Sequence changes in a minibinder directed at a RelE/ParE family toxin

The target was a type II toxin-antitoxin system RelE/ParE family toxin from Streptomycetaceae.

Target sequence: MSDWTWEYLPDAQYVVGGLPEAVVEEVESIAAELAVLNSMTYPEGRDFQGTGPGMRKVVRAHLMVCYTTFPRDEAIYIVQVTHLR

Starting binder sequence: EEYRIITKEGDVILIIIVDDDGIKIKVKVKLKKDKSSRKDLLKAFIKLVYELIKRLAEKFGGIDEELIRELEEKFQEAFSDFIEKLEEREEN

A model of the two together, with the target as the first chain:
Amino acid sequence: MSDWTWEYLPDAQYVVGGLPEAVVEEVESIAAELAVLNSMTYPEGRDFQGTGPGMRKVVRAHLMVCYTTFPRDEAIYIVQVTHLR
Amino acid sequence: EEYRIITKEGDVILIIIVDDDGIKIKVKVKLKKDKSSRKDLLKAFIKLVYELIKRLAEKFGGIDEELIRELEEKFQEAFSDFIEKLEEREEN
């Protein structure tokens, strides 16, 4: 059982810079959940063959998080966050 | 009646063309041995996407919701092409 990671790409300033701290905390909770879920969806991890899933979204009433999964990195990458008020 | 932006970050080049037919985004990746990891290439691609959105917002005085949806669609297509190039063109 590998510990999958998550990170912002290119970095946190690009993705969540300027968002309220409470929103950033929620994004990071979602990212941690996504890492666990994707580790179970792609149990092959670094042995994964094929093209990854592309861009995906988590949508909430106040928030949309766009991410992508690289199973061979055992990681997910958060690439965009939209705060919906 | 064509607006074209060519941007480069490391080994990744993004070209956006906006004309009467709509928006087209092309991605080119330099195939250099051991110069950039897949993560570094992905990071470069995402940086270019942010830079292109910024330039488009400046050009058009902001970006409305419908234009955002079209851009997202086109960037999704460019992202898929980029991923294919990373997976297919790797030498061993």

All structures and effects reported here were computed from a structural model and, although plausible, were not verified by measurement.

The first variant combined I16L and I46L. Binder Ile16 lay in a strand with no lasting target contact, while Ile46, in the first helix, rested against target Pro10 and Val79. Predicted affinity improved, and the variant became the parent sequence. Leu16 remained out of contact, whereas Leu46 kept both partners and also reached target Leu9. Leucine branches farther from the backbone than isoleucine and may have filled this hydrophobic patch better, although the edits were not tested separately.

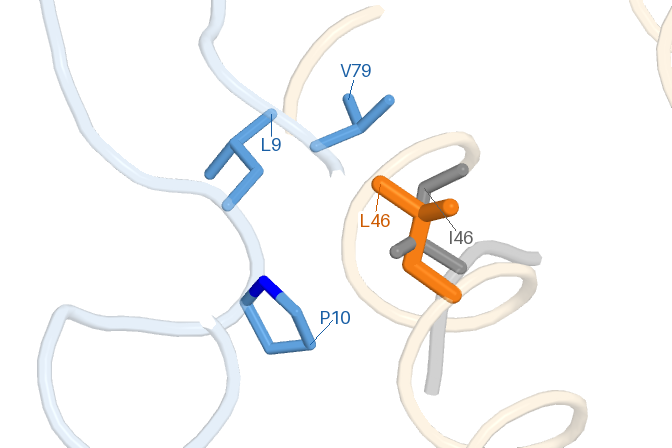
I46L is shown with target Leu9, Pro10 and Val79, with the old side chain in gray, the new one in orange and target residues in blue. These views use one predicted model apiece and draw its polar contacts as dashes; the text goes by what most predictions agree on, which may be fewer bonds.

Y50E replaced a first-helix tyrosine that lay against target Pro10 and Tyr14 and hydrogen-bonded to the backbone of Val79. The variant was predicted to lose much of its affinity and was discarded. No reliable bound structure emerged. Glutamate probably could neither cover the nonpolar surface as the ring had nor replace the hydroxyl as a hydrogen-bond donor.

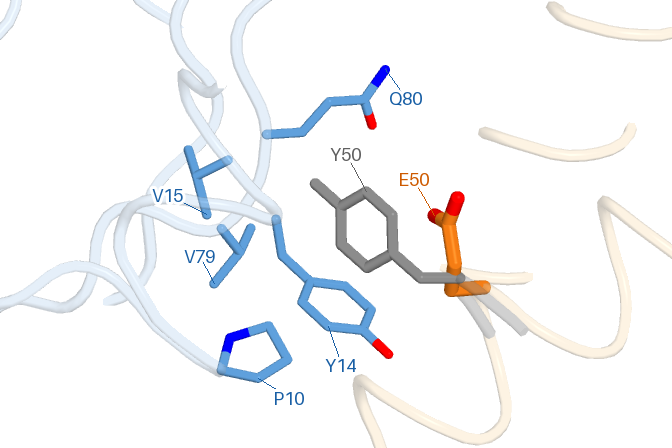
Y50E is shown with target Pro10, Tyr14, Val15, Val79 and Gln80.

L86I and E87R altered the second helix, where Leu86 touched target Phe70, and Glu87 touched Thr51 and formed a salt bridge with Arg72. The model placed this variant level with the parent sequence, which was retained. Ile86 left the interface, while Arg87 lay along target Thr51 and Gly52 and hydrogen-bonded to the Gly52 backbone. These new loop contacts may have offset the lost packing and ion pair.

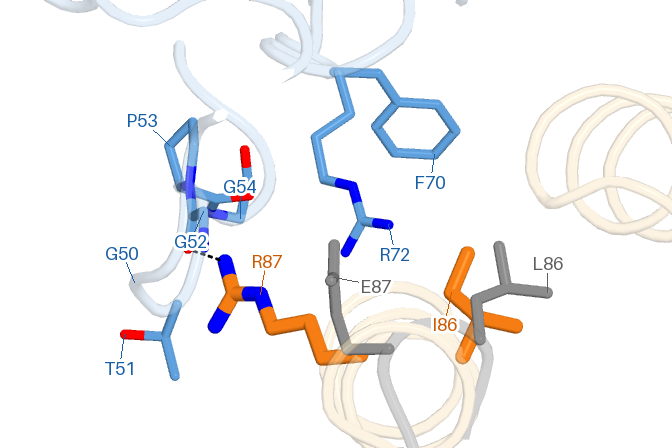
E87R and L86I are shown with the target loop from Gly50 to Gly54, Phe70 and Arg72.

E87N alone put a shorter, neutral side chain in place of the glutamate that met target Thr51 and Arg72. Predicted binding stayed level, and the edit was not kept. Asn87 still touched Thr51 but had no salt bridge. Binder Arg38 also lost its pairing with target Asp73, and binder Ile83 its contact with Phe70. These interactions apparently contributed little on balance.

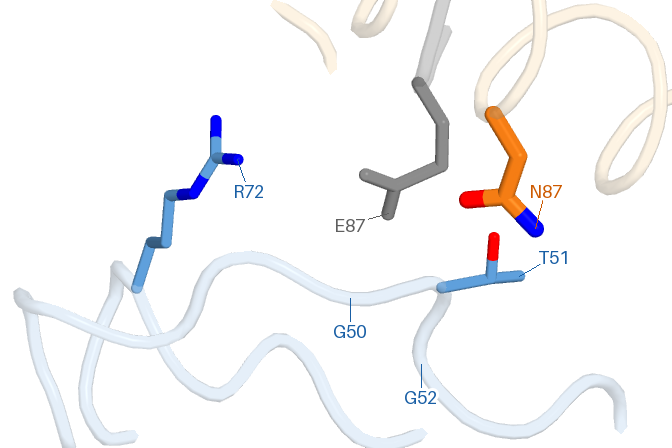
E87N is shown with target Gly50, Thr51, Gly52 and Arg72.

L42I and L86M came next. Binder Leu42, in the first helix, nestled among target Leu9, Phe70 and Tyr77, and Leu86 also touched Phe70. Once both edits were made, the modelled interaction was undermined, and the variant was set aside. Its position on the target was too uncertain to assign contacts. Branching next to the backbone may have fitted poorly at position 42, but the methionine could also have been responsible.

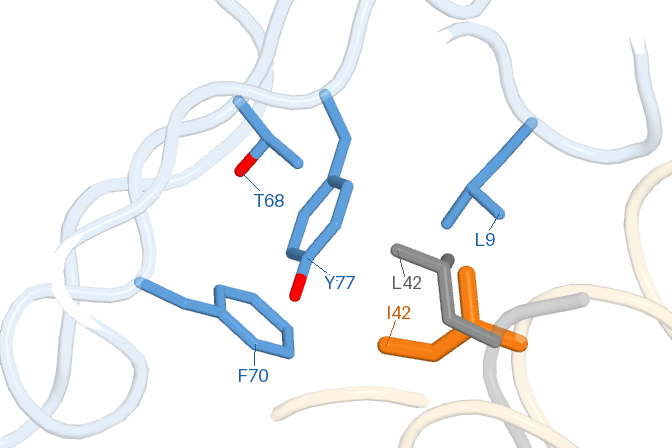
L42I is shown with target Leu9, Thr68, Phe70 and Tyr77.

L46V shortened the binder side chain that spanned target Leu9, Pro10 and Val79. Computed affinity worsened, so leucine stayed. Val46 held Pro10 and Val79 but, like the original isoleucine, missed Leu9. This single edit supported the inference that reaching Leu9 mattered.

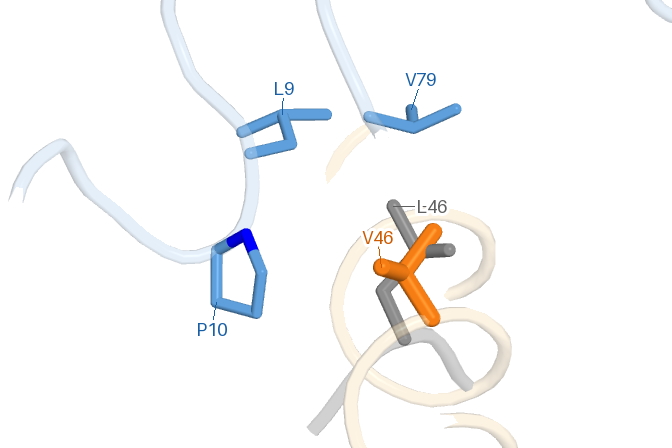
L46V is shown with target Leu9, Pro10 and Val79.

F79T was paired with E90A. Binder Phe79, in the second helix, lay against target Gly54, Met55 and Thr68, while Glu90, in the terminal loop, only grazed Arg72. The variant gained greatly in predicted affinity and became the parent sequence. Thr79 touched only Met55, and Ala90 made no lasting contact. Elsewhere, binder Tyr50 reached target Val15, Glu51 reached Tyr14, and Ser80 reached Met55. The Arg38 and Glu87 salt bridges disappeared, as did the contact of binder Ile83 with target Phe70. Removing the bulky ring may have let the helices settle differently, although neither edit could be credited alone.

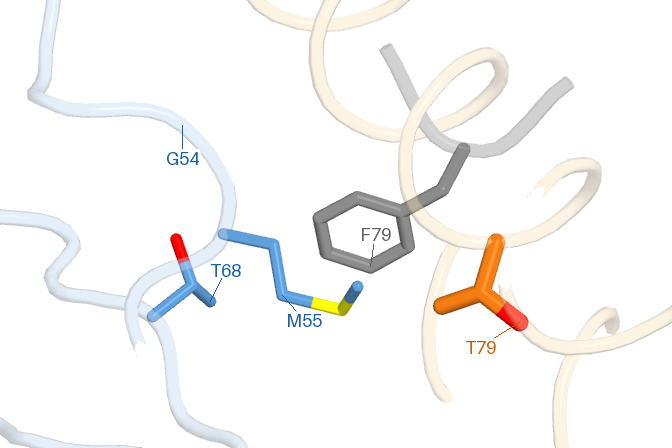
F79T is shown with target Gly54, Met55 and Thr68.

R38D and K39A removed positive charge from the start of the first helix. Arg38 touched target Phe70, while Lys39 formed a salt bridge with Glu7 and lay across Leu9 and Tyr77. The variant fell below the parent sequence in the predictions and was dropped. Asp38 still met Phe70, and Ala39 touched Phe70 and Tyr77 but neither Glu7 nor Leu9. Those losses, or an acid placed near target Asp73, may have explained the decline.

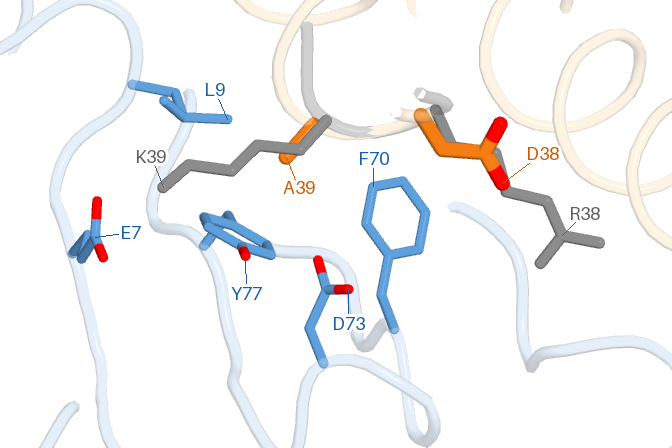
K39A and R38D are shown with target Glu7, Leu9, Phe70, Asp73 and Tyr77.

K43L was combined with L46V. Binder Lys43 lay along target Leu9 and Pro10, both of which Leu46 also touched, together with Val79. Expected binding dropped, and the parent sequence stood. Leu43 lost Pro10, and Val46 again lost Leu9. Binder Glu51 no longer packed against target Tyr14, although Gln76 gained Cys66. Since L46V had been unfavorable alone, the effect of K43L remained unclear.

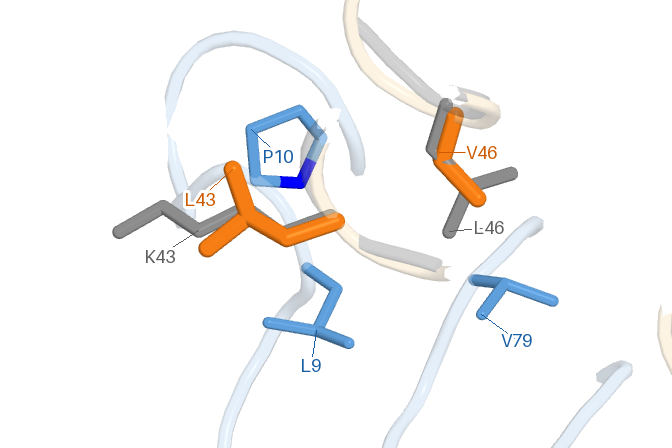
L46V and K43L are shown with target Leu9, Pro10 and Val79.

S80R lengthened a second-helix residue that touched target Met55. With this edit, the predicted interaction was preserved, and serine was retained. Arg80 also touched Met55, while the hydrogen bond from binder Glu87 moved from the backbone of target Gly54 to that of Gly52. The extra length and charge found no new partner, which probably explained the neutral result.

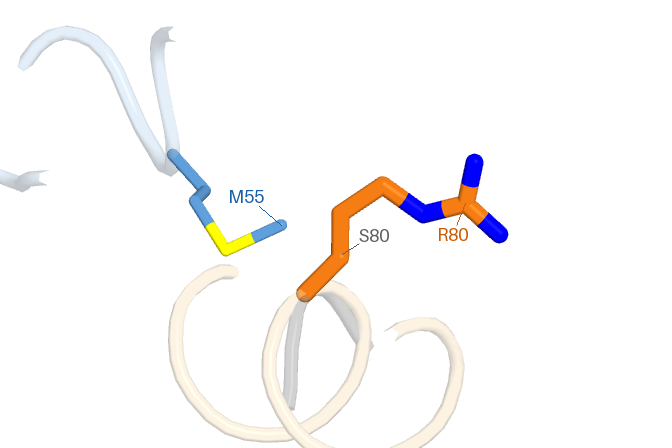
S80R is shown with target Met55.

L46F and E51R both lay in the first helix. Leu46 covered target Leu9, Pro10 and Val79, and Glu51 both packed against and hydrogen-bonded to Tyr14. Modelled affinity worsened sharply, and the variant was rejected. The model could not place it on the target with confidence. A rigid ring may have been too large for position 46, but this variant could not separate crowding from the charge reversal.

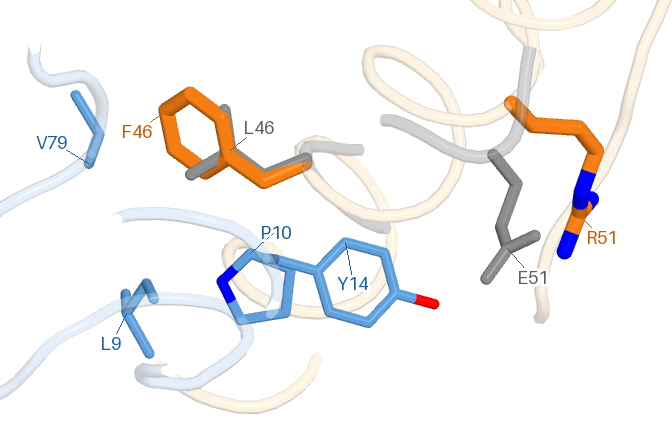
L46F and E51R are shown with target Leu9, Pro10, Tyr14 and Val79.

K39V and Q76W replaced polar residues with hydrophobic ones. Binder Lys39 paired with target Glu7 and touched Leu9 and Tyr77, while Gln76, in the second helix, hydrogen-bonded to Lys57 and Gln80. The variant kept its predicted affinity but was not carried forward. Val39 contacted Leu9, Phe70 and Tyr77, and Trp76 leaned on Gln80. Packing seemed to compensate for the lost polar bonds, suggesting that the Glu7 salt bridge was replaceable.

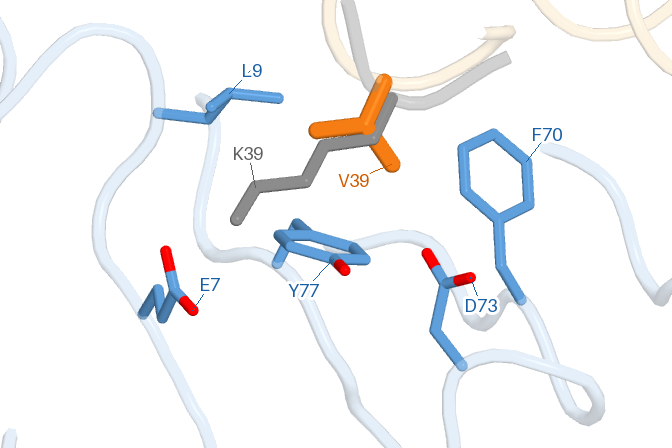
K39V is shown with target Glu7, Leu9, Phe70, Asp73 and Tyr77.

E51R was then paired with E91D. Binder Glu51 packed and hydrogen-bonded at target Tyr14, and Glu91, in the terminal loop, formed a salt bridge with Arg72. The calculation put the variant level with the parent sequence, which remained in place. Arg51 kept a hydrogen bond to Tyr14, while the shorter Asp91 lost contact with the target. Because arginine was tolerated here, L46F was the likelier cause of the earlier large decline.

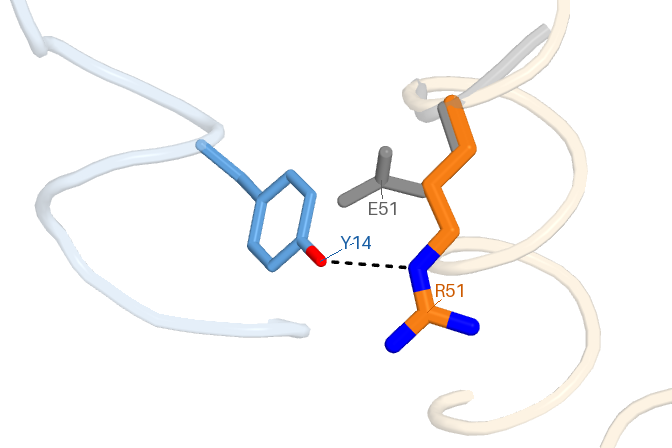
E51R is shown with target Tyr14.

E87N was revisited in the parent sequence carrying Thr79 and Ala90. Here Glu87 touched target Thr51 and Gly52 and hydrogen-bonded to the Gly54 backbone. Predicted binding rose, and the variant became the parent sequence. Asn87 lay against Gly52 and hydrogen-bonded to the backbones of Gly52 and Pro53. An amide can donate hydrogen bonds to the exposed carbonyls of such a loop. The same edit had earlier been neutral, perhaps because it then cost a salt bridge and gained no backbone bonds.

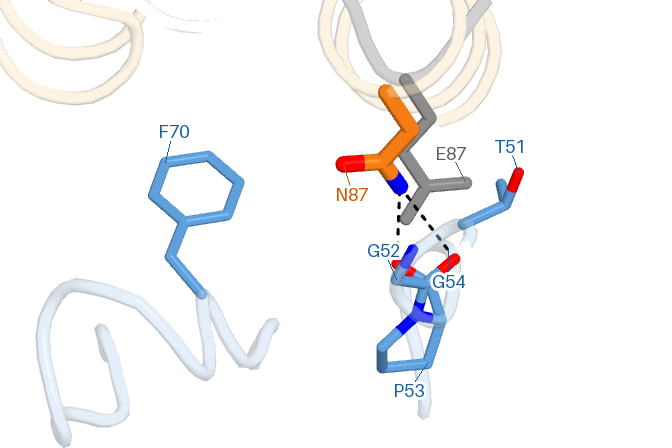
E87N is shown with target Thr51, Gly52, Pro53, Gly54 and Phe70.

E72N and S80E changed the second helix, where Glu72 had no persistent target contact and Ser80 touched target Met55. Once they were introduced, the computed interaction weakened, and neither was kept. Asn72 stayed out of contact, and Glu80 still met Met55. Binder Tyr50 lost target Val15, while Glu91 gained Thr51. The contacts offered no clear explanation.

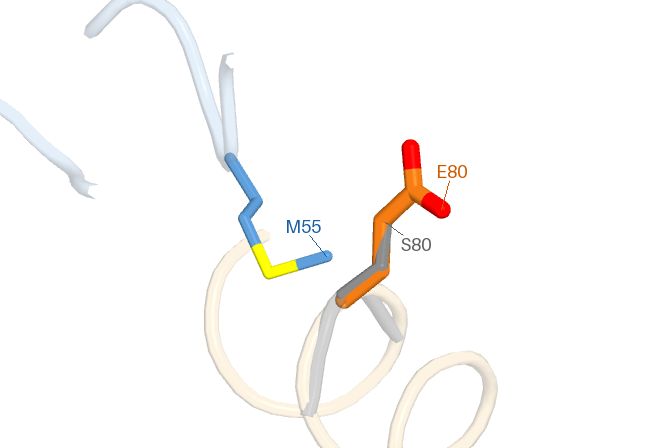
S80E is shown with target Met55.

L42F and L46P replaced binder leucines lying against target Leu9 and Phe70, and against Leu9, Pro10 and Val79, respectively. Predicted affinity worsened greatly, and the variant was discarded. No dependable complex was obtained. Proline lacks the backbone hydrogen needed within a helix and probably distorted it, while phenylalanine may have added crowding.

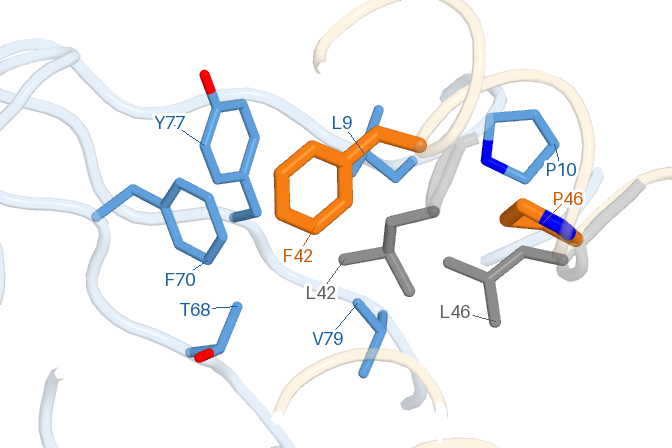
L42F and L46P are shown with target Leu9, Pro10, Thr68, Phe70, Tyr77 and Val79.

The best design carried I16L, I46L, F79T, E87N and E90A. It had a confidently modelled interface and was predicted to bind far better than the starting binder.

Final binder sequence: EEYRIITKEGDVILILIVDDDGIKIKVKVKLKKDKSSRKDLLKAFLKLVYELIKRLAEKFGGIDEELIRELEEKFQEATSDFIEKLNERAEN

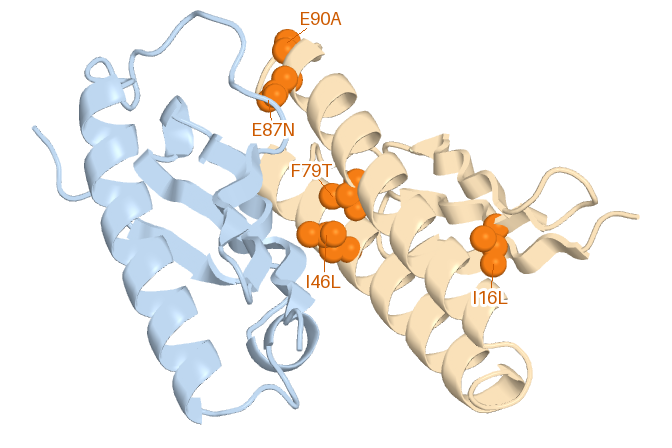
The final complex is shown with the target in pale blue, the binder in pale orange and side chains differing from the start as orange spheres.

Overall, the predictions favored a first helix presenting leucines at positions 42 and 46 to the hydrophobic surface of target Leu9, Pro10, Phe70 and Val79. They also favored Tyr50, with its ring against target Pro10, Tyr14 and Val15 and a hydrogen bond to the Val79 backbone. Binder position 39 accepted lysine or valine against target Leu9 and Tyr77, and position 51 accepted either charge while hydrogen-bonding to Tyr14.

On the second helix, the model preferred a small threonine at position 79 beside target Met55, tested only together with Ala90. In that setting, binder Ile83 covered target Gly54, Met55 and Thr68, and asparagine at position 87 suited the backbone of Gly52 and Pro53. Salt bridges to target Arg72 appeared dispensable. The predictions argued against glutamate at binder position 50 and valine at 46 and, on the evidence of paired edits, against an aromatic ring or proline at 46, replacing Leu42, or removing the positive charges at 38 and 39 together.